# Mutating an antibody against an AlpA family regulator

The starting design is an antibody Fv, a pair of heavy and light variable domains, modelled against an AlpA family transcriptional regulator from Nitrosomonas. All structures and binding effects here are computed, and none has been tested by experiment.

Target sequence: MNTENPNIIDQLAKAIALHNTKPHVPIEKEVWNAKECAGYIGKSYQTFMSYYAPLPSFPKRIKLPSTSGGQSSPMWKAIEVINWVFSHQEKR

Starting design: VH: QVQLQQSGPELVRPGVSVKISCKGSGYTFTDHSIHWVKQSHAESLEWIGVILPDDGLTNYNQKFKDKATMTVDISSSTAYLELARLTSEDSAIYYCARGEADTRSFRYWGQGTLVTVSS VL: DIVMTQTPKFLLVSAGDKVTITCKASQSVEYYLTWYQQKPGQSPKLLIYYASTRAAGVPDRFTGSGYGTDFTFTISTVQAEDLAVYFCQQSSTFPYTFGGGTKVEIK

Folding the sequences together gives this model.
């Protein structure tokens, strides 16, 4: 971090805040959005939503109540997604 | 302007194969899934499967896995549906549709390709 | 496979009537439920996705509701141009499946 340029420090602080918008909780309590699920699996958002999320074996999403009558963005329990990935480990 | 242009009608004899094309334009072809849908009559739509052009991934409705083969040619932005060993039960209109990842709905459809299997 | 049971199969109505179509899923599809309109000689047209969200350009007389297994589609004041077959579709889980369709005719 370059302390000789105050605007760079401010710009970096904004980038860190955007990166850290999610609370840090134990993995057993962590909830992932579609981008986080895609990133964990190593696939694009489009591939995750169009192919993996609709698989019958993929974990069910979490629905949050909507106060405005709109549809909430889908979320998943991180631990269930992780377990789903490991369940596909090839047998010896 | 997003468009899906399908190949023209096919009149074929039983036992042959047919290959239907679906050319996508007005969008980045590899950014969206392509789905195929069979319409046997006005009140019968059946999902055949999905192909992801970027990854080459496919998922087939089990009913069609021995009948249909989906492929893509990224260089021409074209998806293909091949139907093997046709019978009269394969006579239908076949649609391609672009999948919307967020909603999993089909906003853009091809005009349909009529396949008629004559005896 | 998730079976989508769509009722009724046929409606004969007068212009200005309210049309109500239901779809019942054999297991929860959450809100991954889409309604399509197919006019004679045309490709299906997306009307409603996420069970209740109208697609762009779709008139307000078309509405949808439901979550899980029970879904309703309504045309509040049917017009002559609404003569079509209407389909529900689930996209919660592969294979995607459609309802059997509802043919709406105007007297």
């Amino acid at each position: 971090m370059n302390t000789e340029n105050p605007n760079i420090i401010d710009q970096l602080a904004k980038a860190i805040a955007l990166h850290n918008t999610k609370p840090h909780v134990p993995i057993e309590k962590e909830v992932w959005n579609a981008k986080e699920c895609a990133g964990y699996i190593g696939k694009s958002y489009q591939t995750f939503m169009s192919y993996y999320a609709p698989l019958p074996s993929f974990p069910k999403r979490i629905k949050l109540p909507s106060t405005s009558g709109g549809q909430s963005s889908p979320m998943w329990k991180a631990i269930e997604v992780i377990n789903w990935v490991f369940s596909h480990q090839e047998k010896r | 302007q997003v468009q899906l242009q399908q190949s023209g009608p096919e009149l074929v004899r039983p036992g042959v194969s047919v290959k239907i094309s679906c050319k996508g334009s007005g969008y980045t072809f590899t950014d969206h899934s392509i789905h195929w849908v069979k319409q046997s009559h006005a009140e019968s739509l059946e999902w055949i499967g999905v192909i992801l052009p970027d990854d080459g991934l496919t998922n087939y409705n089990q009913k069609f896995k021995d009948k249909a083969t989906m492929t893509v040619d990224i260089s021409s932005s074209t998806a293909y549906l091949e139907l093997a060993r046709l019978t009269s039960e394969d006579s239908a209109i076949y649609y391609c549709a672009r999948g919307e990842a967020d909603t999993r709905s089909f906003r853009y459809w091809g005009q349909g390709t009529l396949v008629t299997v004559s005896s | 496979d998730i079976v989508m049971t769509q009722t009724p199969k046929f409606l004969l109505v007068s212009a200005g009537d309210k049309v109500t179509i239901t779809c019942k899923a054999s297991q929860s599809v959450e809100y991954y439920l889409t309604w399509y309109q197919q006019k004679p000689g045309q490709s299906p047209k997306l009307l409603i996705y996420y069970a209740s969200t109208r697609a762009a350009g779709v008139p307000d007389r078309f509405t949808g509701s439901g979550y899980g297994t029970d879904f309703t589609f309504t045309i509040s004041t049917v017009q002559a141009e609404d003569l079509a077959v209407y389909f529900c579709q689930q996209s919660s889980t592969f294979p995607y499946t459609f309802g059997g369709g509802t043919k709406v005719e105007i007297k």

Residues are numbered sequentially along each chain, without an antibody numbering scheme. Antibody residues are marked heavy or light, and all others belong to the target.

The heavy chain sits mainly on the target helix spanning Y45 to Y52, with CDR-H2 against T47, Y51 and Y52, and CDR-H3 reaching Y45, Q46 and the following loop. Light CDR-L3 lies along that loop at P54 to P56, while the rest of the light chain meets R61, K63 and Q71. Each new design is made from, and compared with, the best so far, called the working design.

1. Light F94, in CDR-L3, packs against Y51, P54 and L55, and its backbone hydrogen bonds to that of P54. What does light F94V do? The modelled interaction gets weaker. Valine keeps the backbone bond and the packing on P54 and L55 but no longer reaches Y51. Heavy N59 now touches Y51, among other small shifts, yet apparently cannot stand in for the aromatic ring. Phenylalanine stays.

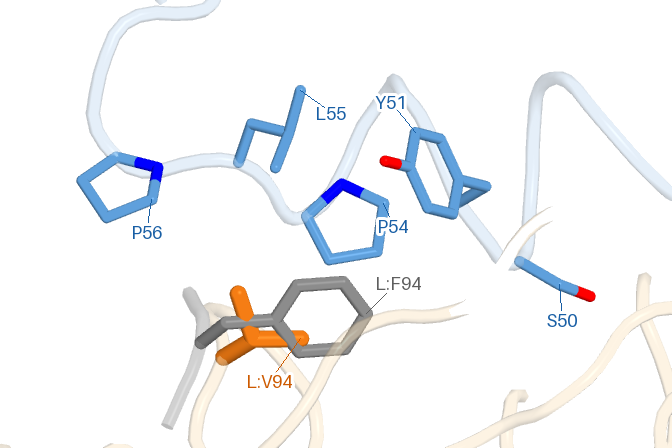
Light F94V beside target Y51, P54 and L55, with the old side chain gray, the new one orange and target residues blue. Dashes in these pictures mark polar contacts in a single prediction; a bond that most other predictions lack is treated as absent in the text.

2. Heavy L52 in CDR-H2 rests on T47 and Y51. Heavy S33 in CDR-H1 only grazes S50, and light Y32 in CDR-L1 lies at the edge of M49, R61 and P74. How does heavy S33D + heavy L52G + light Y32D fare? The modelled interaction becomes far weaker, and no reliable pose emerges. Removing leucine's packing while placing charges at the interface may be costly, but the mutations cannot be judged separately. The design is dropped.

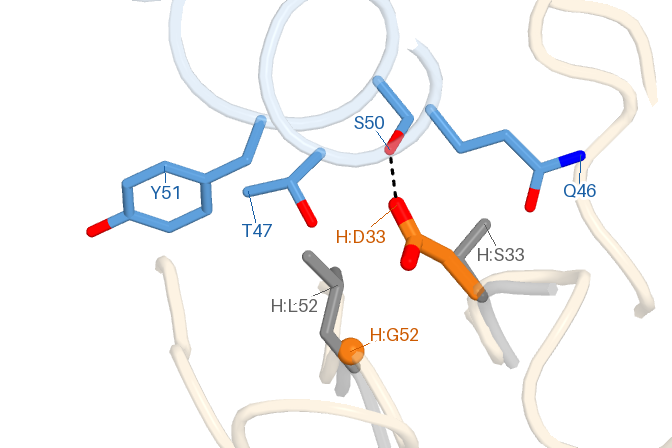
Heavy S33D and heavy L52G near target Q46, T47, S50 and Y51.

3. What happens with light F94G, which removes the side chain lying against Y51, P54 and L55? This mutation alone makes the modelled interaction far weaker, leaving the antibody's placement uncertain. Glycine could in principle still form the backbone bond, but it offers no side-chain packing and makes loops more flexible. The order of phenylalanine, then valine, then glycine suggests that filling this nonpolar site matters. The working design is unchanged.

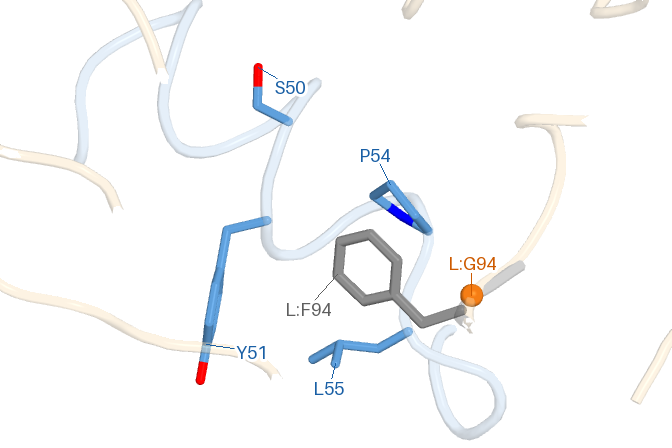
Light F94G with target S50, Y51, P54 and L55.

4. Heavy L57 in CDR-H2 packs on Y51 and Y52, heavy A101 in CDR-H3 on Q46, and light F94 on Y51, P54 and L55. What follows from heavy L57F + heavy A101I + light F94E? A far weaker modelled interaction, with no dependable pose, rules the design out. Glutamate probably suits the nonpolar site of light 94 poorly, although the larger heavy side chains could also crowd the helix.

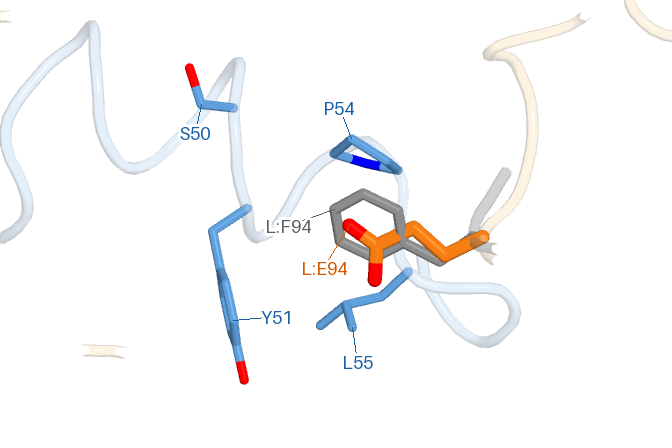
Light F94E, laid onto the earlier design's pose, near target Y51, P54 and L55.

5. Heavy D55 in CDR-H2 hydrogen bonds to T47, while heavy L57 and light F94 both press on Y51. Where does heavy D55S + heavy L57A + light F94M lead? The modelled interaction weakens sharply, and the complex has no settled arrangement. Alanine is shorter than leucine and methionine lacks phenylalanine's flat ring, so Y51 may lose support from both chains at once. The aspartate's share is unknown, and none of these mutations is kept.

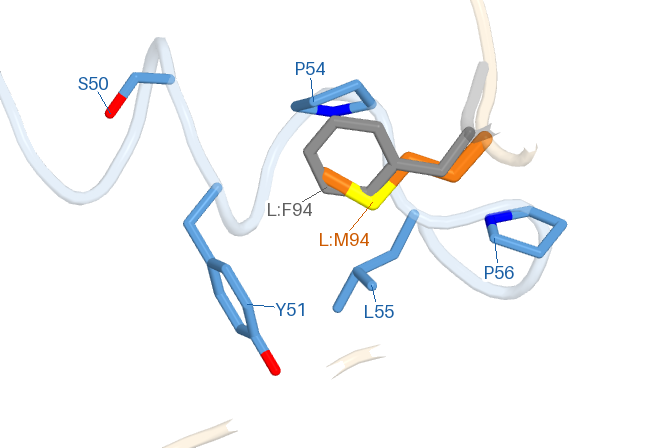
Light F94M among target Y51, P54, L55 and P56.

6. Heavy S33 lies just by S50, heavy L52 covers T47 and Y51, and heavy D55 bonds to T47. How does the helix receive heavy S33H + heavy L52T + heavy D55K? The modelled interaction is far weaker, without a trustworthy pose. Threonine offers less nonpolar surface than leucine, histidine needs more room than serine, and lysine reverses a charge. Any of these might be responsible, and the design is set aside.

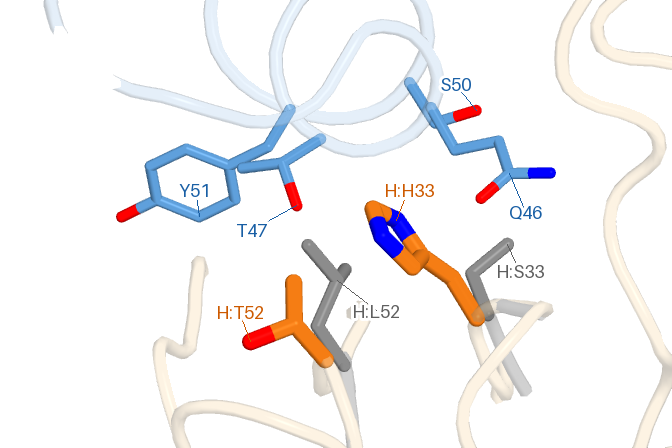
Heavy S33H and heavy L52T beside target Q46, T47, S50 and Y51.

7. Light Y31 in CDR-L1 packs on R61 and Q71 and hydrogen bonds to the backbone of S72. Heavy S33 skims S50, and heavy L57 meets Y51 and Y52. What comes of heavy S33L + heavy L57W + light Y31V? The modelled interaction gets much weaker, and no pose can be assigned with confidence. Extra bulk against the helix may be hard to fit, and valine cannot make tyrosine's side-chain hydrogen bond. The cause stays unresolved and the working design stands.

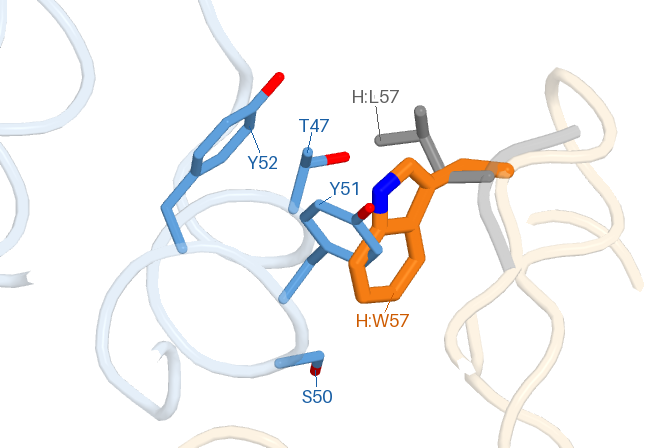
Heavy L57W, laid onto the earlier design's pose, near target T47, Y51 and Y52.

8. Light S92 in CDR-L3 has only glancing contact with A53 and P54, whereas heavy L52 packs on T47 and Y51 and heavy A101 on Q46. What is the effect of heavy L52S + heavy A101F + light S92M? The design is rejected, with a far weaker modelled interaction and no reliable placement. Serine probably gives up leucine's packing, while the other mutations put large side chains where there may be room only for small ones.

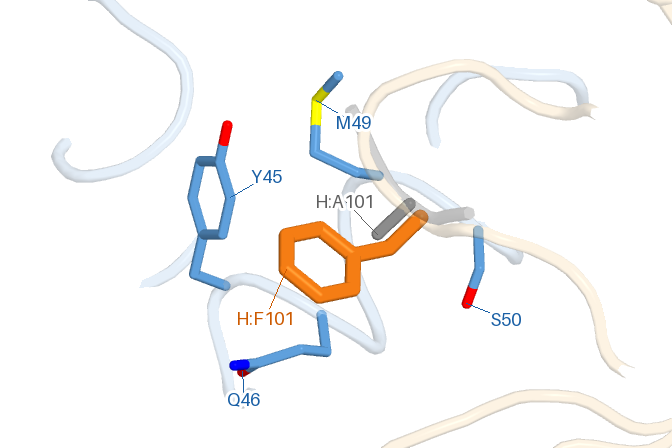
Heavy A101F next to target Y45, Q46, M49 and S50.

9. Heavy D31 in CDR-H1 only brushes Q46. What does heavy D31E change? The modelled interaction stays about the same. Glutamate carries the same charge a little farther out and still only brushes Q46, as might be expected at the rim of an interface. Light Y31 loses its packing on R61 without evident cost. Aspartate is retained.

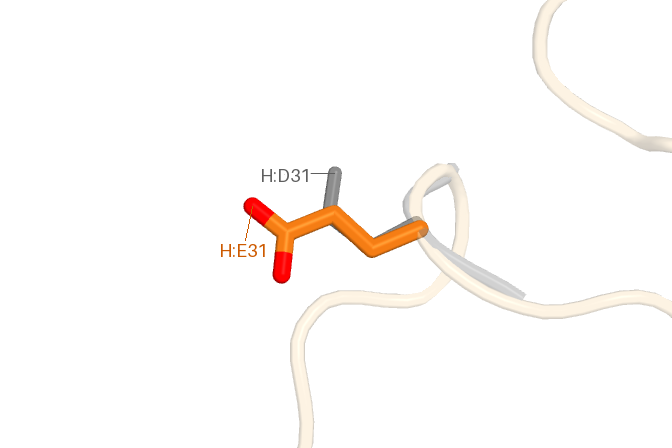
Heavy D31E, with no target residue close enough to be drawn.

10. Heavy D31 is at the edge of Q46, heavy D55 bonds to T47, and light Y50 in CDR-L2 packs on Q71. How does heavy D31G + heavy D55T + light Y50F compare? There is little change in the modelled interaction. Glycine remains marginal, threonine only grazes T47, and phenylalanine keeps the contact with Q71. Neither the T47 bond nor the tyrosine hydroxyl seems essential here, though opposing effects could cancel. The mutations are not adopted.

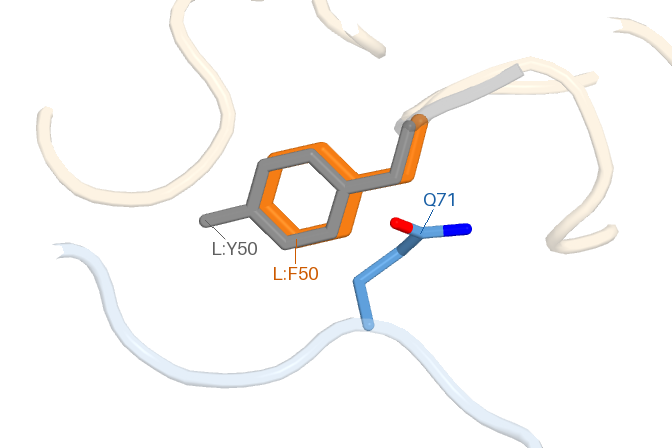
Light Y50F against target Q71.

11. Heavy R104 in CDR-H3 packs on A53 and P54. What results from heavy R104S? The modelled interaction gets stronger. Serine itself only just reaches M49, and the new bonds appear elsewhere. Heavy D55 trades its T47 bond for a salt bridge with K43, and light Y32 and the backbone of light S92 hydrogen bond to R61. Heavy D102 stops packing on Y45, as does light E30 on R61. Removing a long, positively charged side chain may let the antibody settle better against a surface bearing lysines and arginine. This becomes the working design.

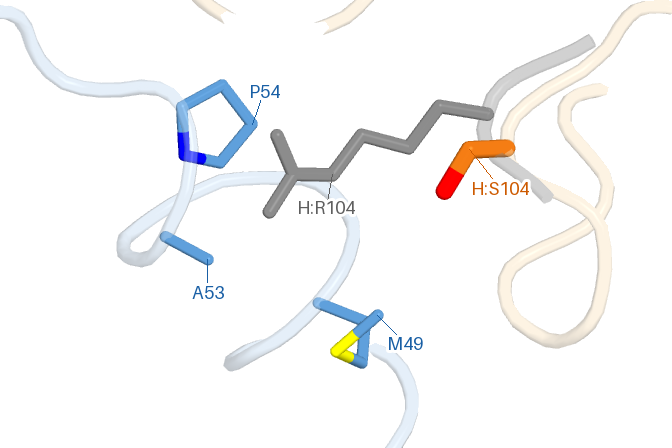
Heavy R104S near target M49, A53 and P54.

12. Heavy S104 now sits just off M49, and heavy L52 packs on T47 and Y51. Light Y31 rests on K63 and Q71 and bonds to the backbone of S72. What does heavy L52I + heavy S104M + light Y31N bring? A stronger modelled interaction makes this the new working design. Isoleucine preserves leucine's contacts, methionine packs on M49, and asparagine replaces tyrosine's contacts with a hydrogen bond to K63. Light Y50 also packs on Q71, and light S92 adds a side-chain bond to R61. Uncharged packing on M49 and a polar partner for K63 both make chemical sense, but the credit belongs to the set.

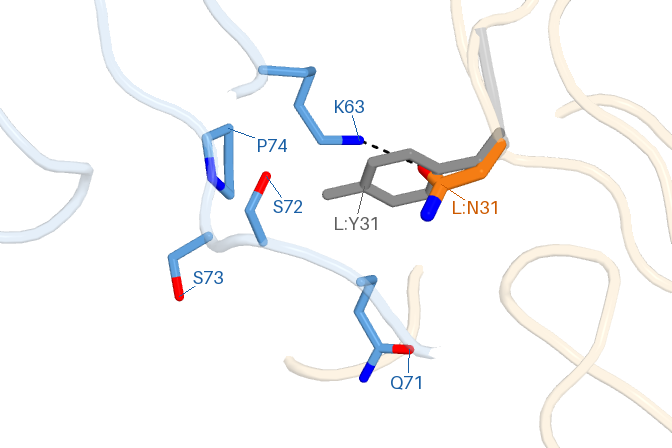
Light Y31N with target K63, Q71, S72 and P74.

13. Light Y32 both packs on R61 and hydrogen bonds to it in the working design. How does light Y32G turn out? The modelled interaction weakens. Glycine makes no lasting contact, and the bonds from light N31 to K63 and from the light S92 backbone to R61 disappear, although framework residue light Y67 comes to rest on K63. The tyrosine likely helps position R61 and the neighbouring contacts, and it stays.

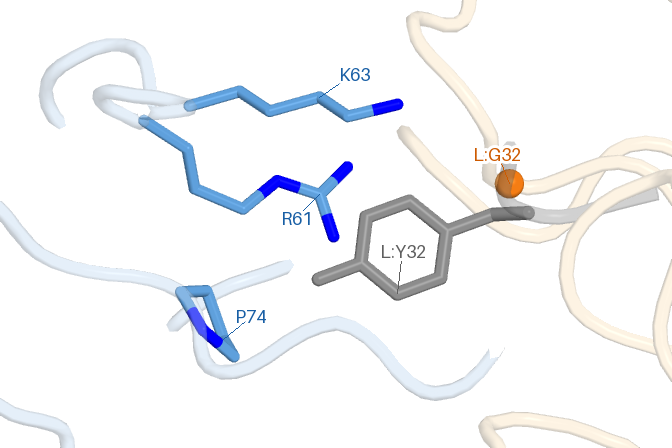
Light Y32G near target R61, K63 and P74.

14. In CDR-L3, light S92 bonds to R61 through backbone and side chain, light F94 covers Y51, P54 and L55, and light Y96 packs on P54. What happens with light S92R + light F94V + light Y96N? The modelled interaction gets far weaker. Arginine only skirts P54, K60 and R61, valine again misses Y51, and asparagine has no stable contact. The bond from light N31 to K63 also goes, while heavy N59 gains packing on Y51 and light Y67 on K63. Valine was already unfavourable alone, and a positive charge beside R61 and the lost ring at P54 probably add to the cost. The design is discarded.

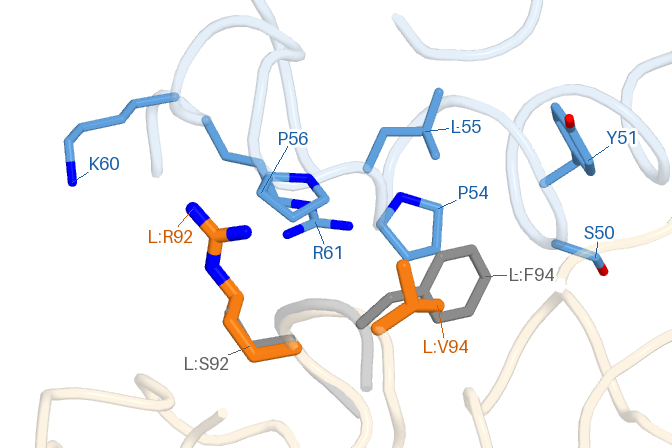
Light F94V and light S92R near target Y51, P54, L55, K60 and R61.

15. Heavy D55 has both a salt bridge with K43 and a hydrogen bond to T47 in the working design. Heavy N59 in CDR-H2 grazes Y51 and L55, and light Y96 packs on P54. What about heavy D55M + heavy N59S + light Y96F? The modelled interaction comes out weaker, so the working design holds. Methionine merely packs on K43, while serine packs on Y51 and phenylalanine keeps the P54 contact. Losing aspartate's polar bonds is the likeliest reason, though it is not tested alone.

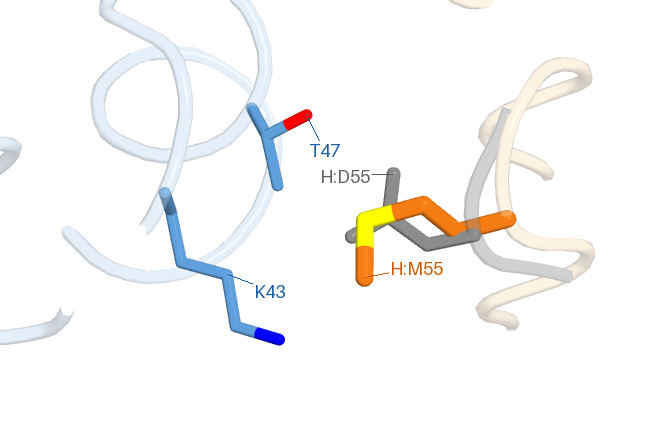
Heavy D55M beside target K43 and T47.

The best design overall is design 12, which differs from the start by heavy L52I + heavy R104M + light Y31N. Its modelled interaction is far stronger than the starting one, and its interface is predicted with confidence.

Final design: VH: QVQLQQSGPELVRPGVSVKISCKGSGYTFTDHSIHWVKQSHAESLEWIGVIIPDDGLTNYNQKFKDKATMTVDISSSTAYLELARLTSEDSAIYYCARGEADTMSFRYWGQGTLVTVSS VL: DIVMTQTPKFLLVSAGDKVTITCKASQSVENYLTWYQQKPGQSPKLLIYYASTRAAGVPDRFTGSGYGTDFTFTISTVQAEDLAVYFCQQSSTFPYTFGGGTKVEIK

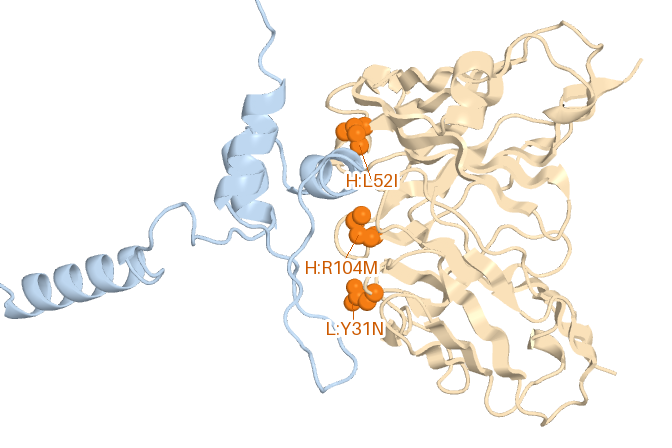
The whole final complex, with the target pale blue, the antibody pale orange and side chains that differ from the start as orange spheres.

Against this target, the predictions favor nonpolar packing around Y51, P54 and L55, with phenylalanine at light 94 the best supported choice. Leucine or isoleucine at heavy 52, leucine at heavy 57 and an aromatic ring at light 96 complete that patch. Heavy 104 does better with an uncharged residue than with arginine, and methionine there reaches M49.

For the target's positive charges, the predictions favor acidic or hydrogen-bonding partners: aspartate at heavy 55 for K43, asparagine at light 31 for K63, and glutamate at light 30, tyrosine at light 32 and serine at light 92 for R61. Heavy 31 appears tolerant, and phenylalanine seems able to serve at light 50.

The clearest things to avoid are shrinking light F94 and stripping away light Y32. Bulkier residues at heavy 33, 57 or 101, small ones at heavy 52, and arginine at light 92 also look unfavourable, though that evidence comes only from combined mutations.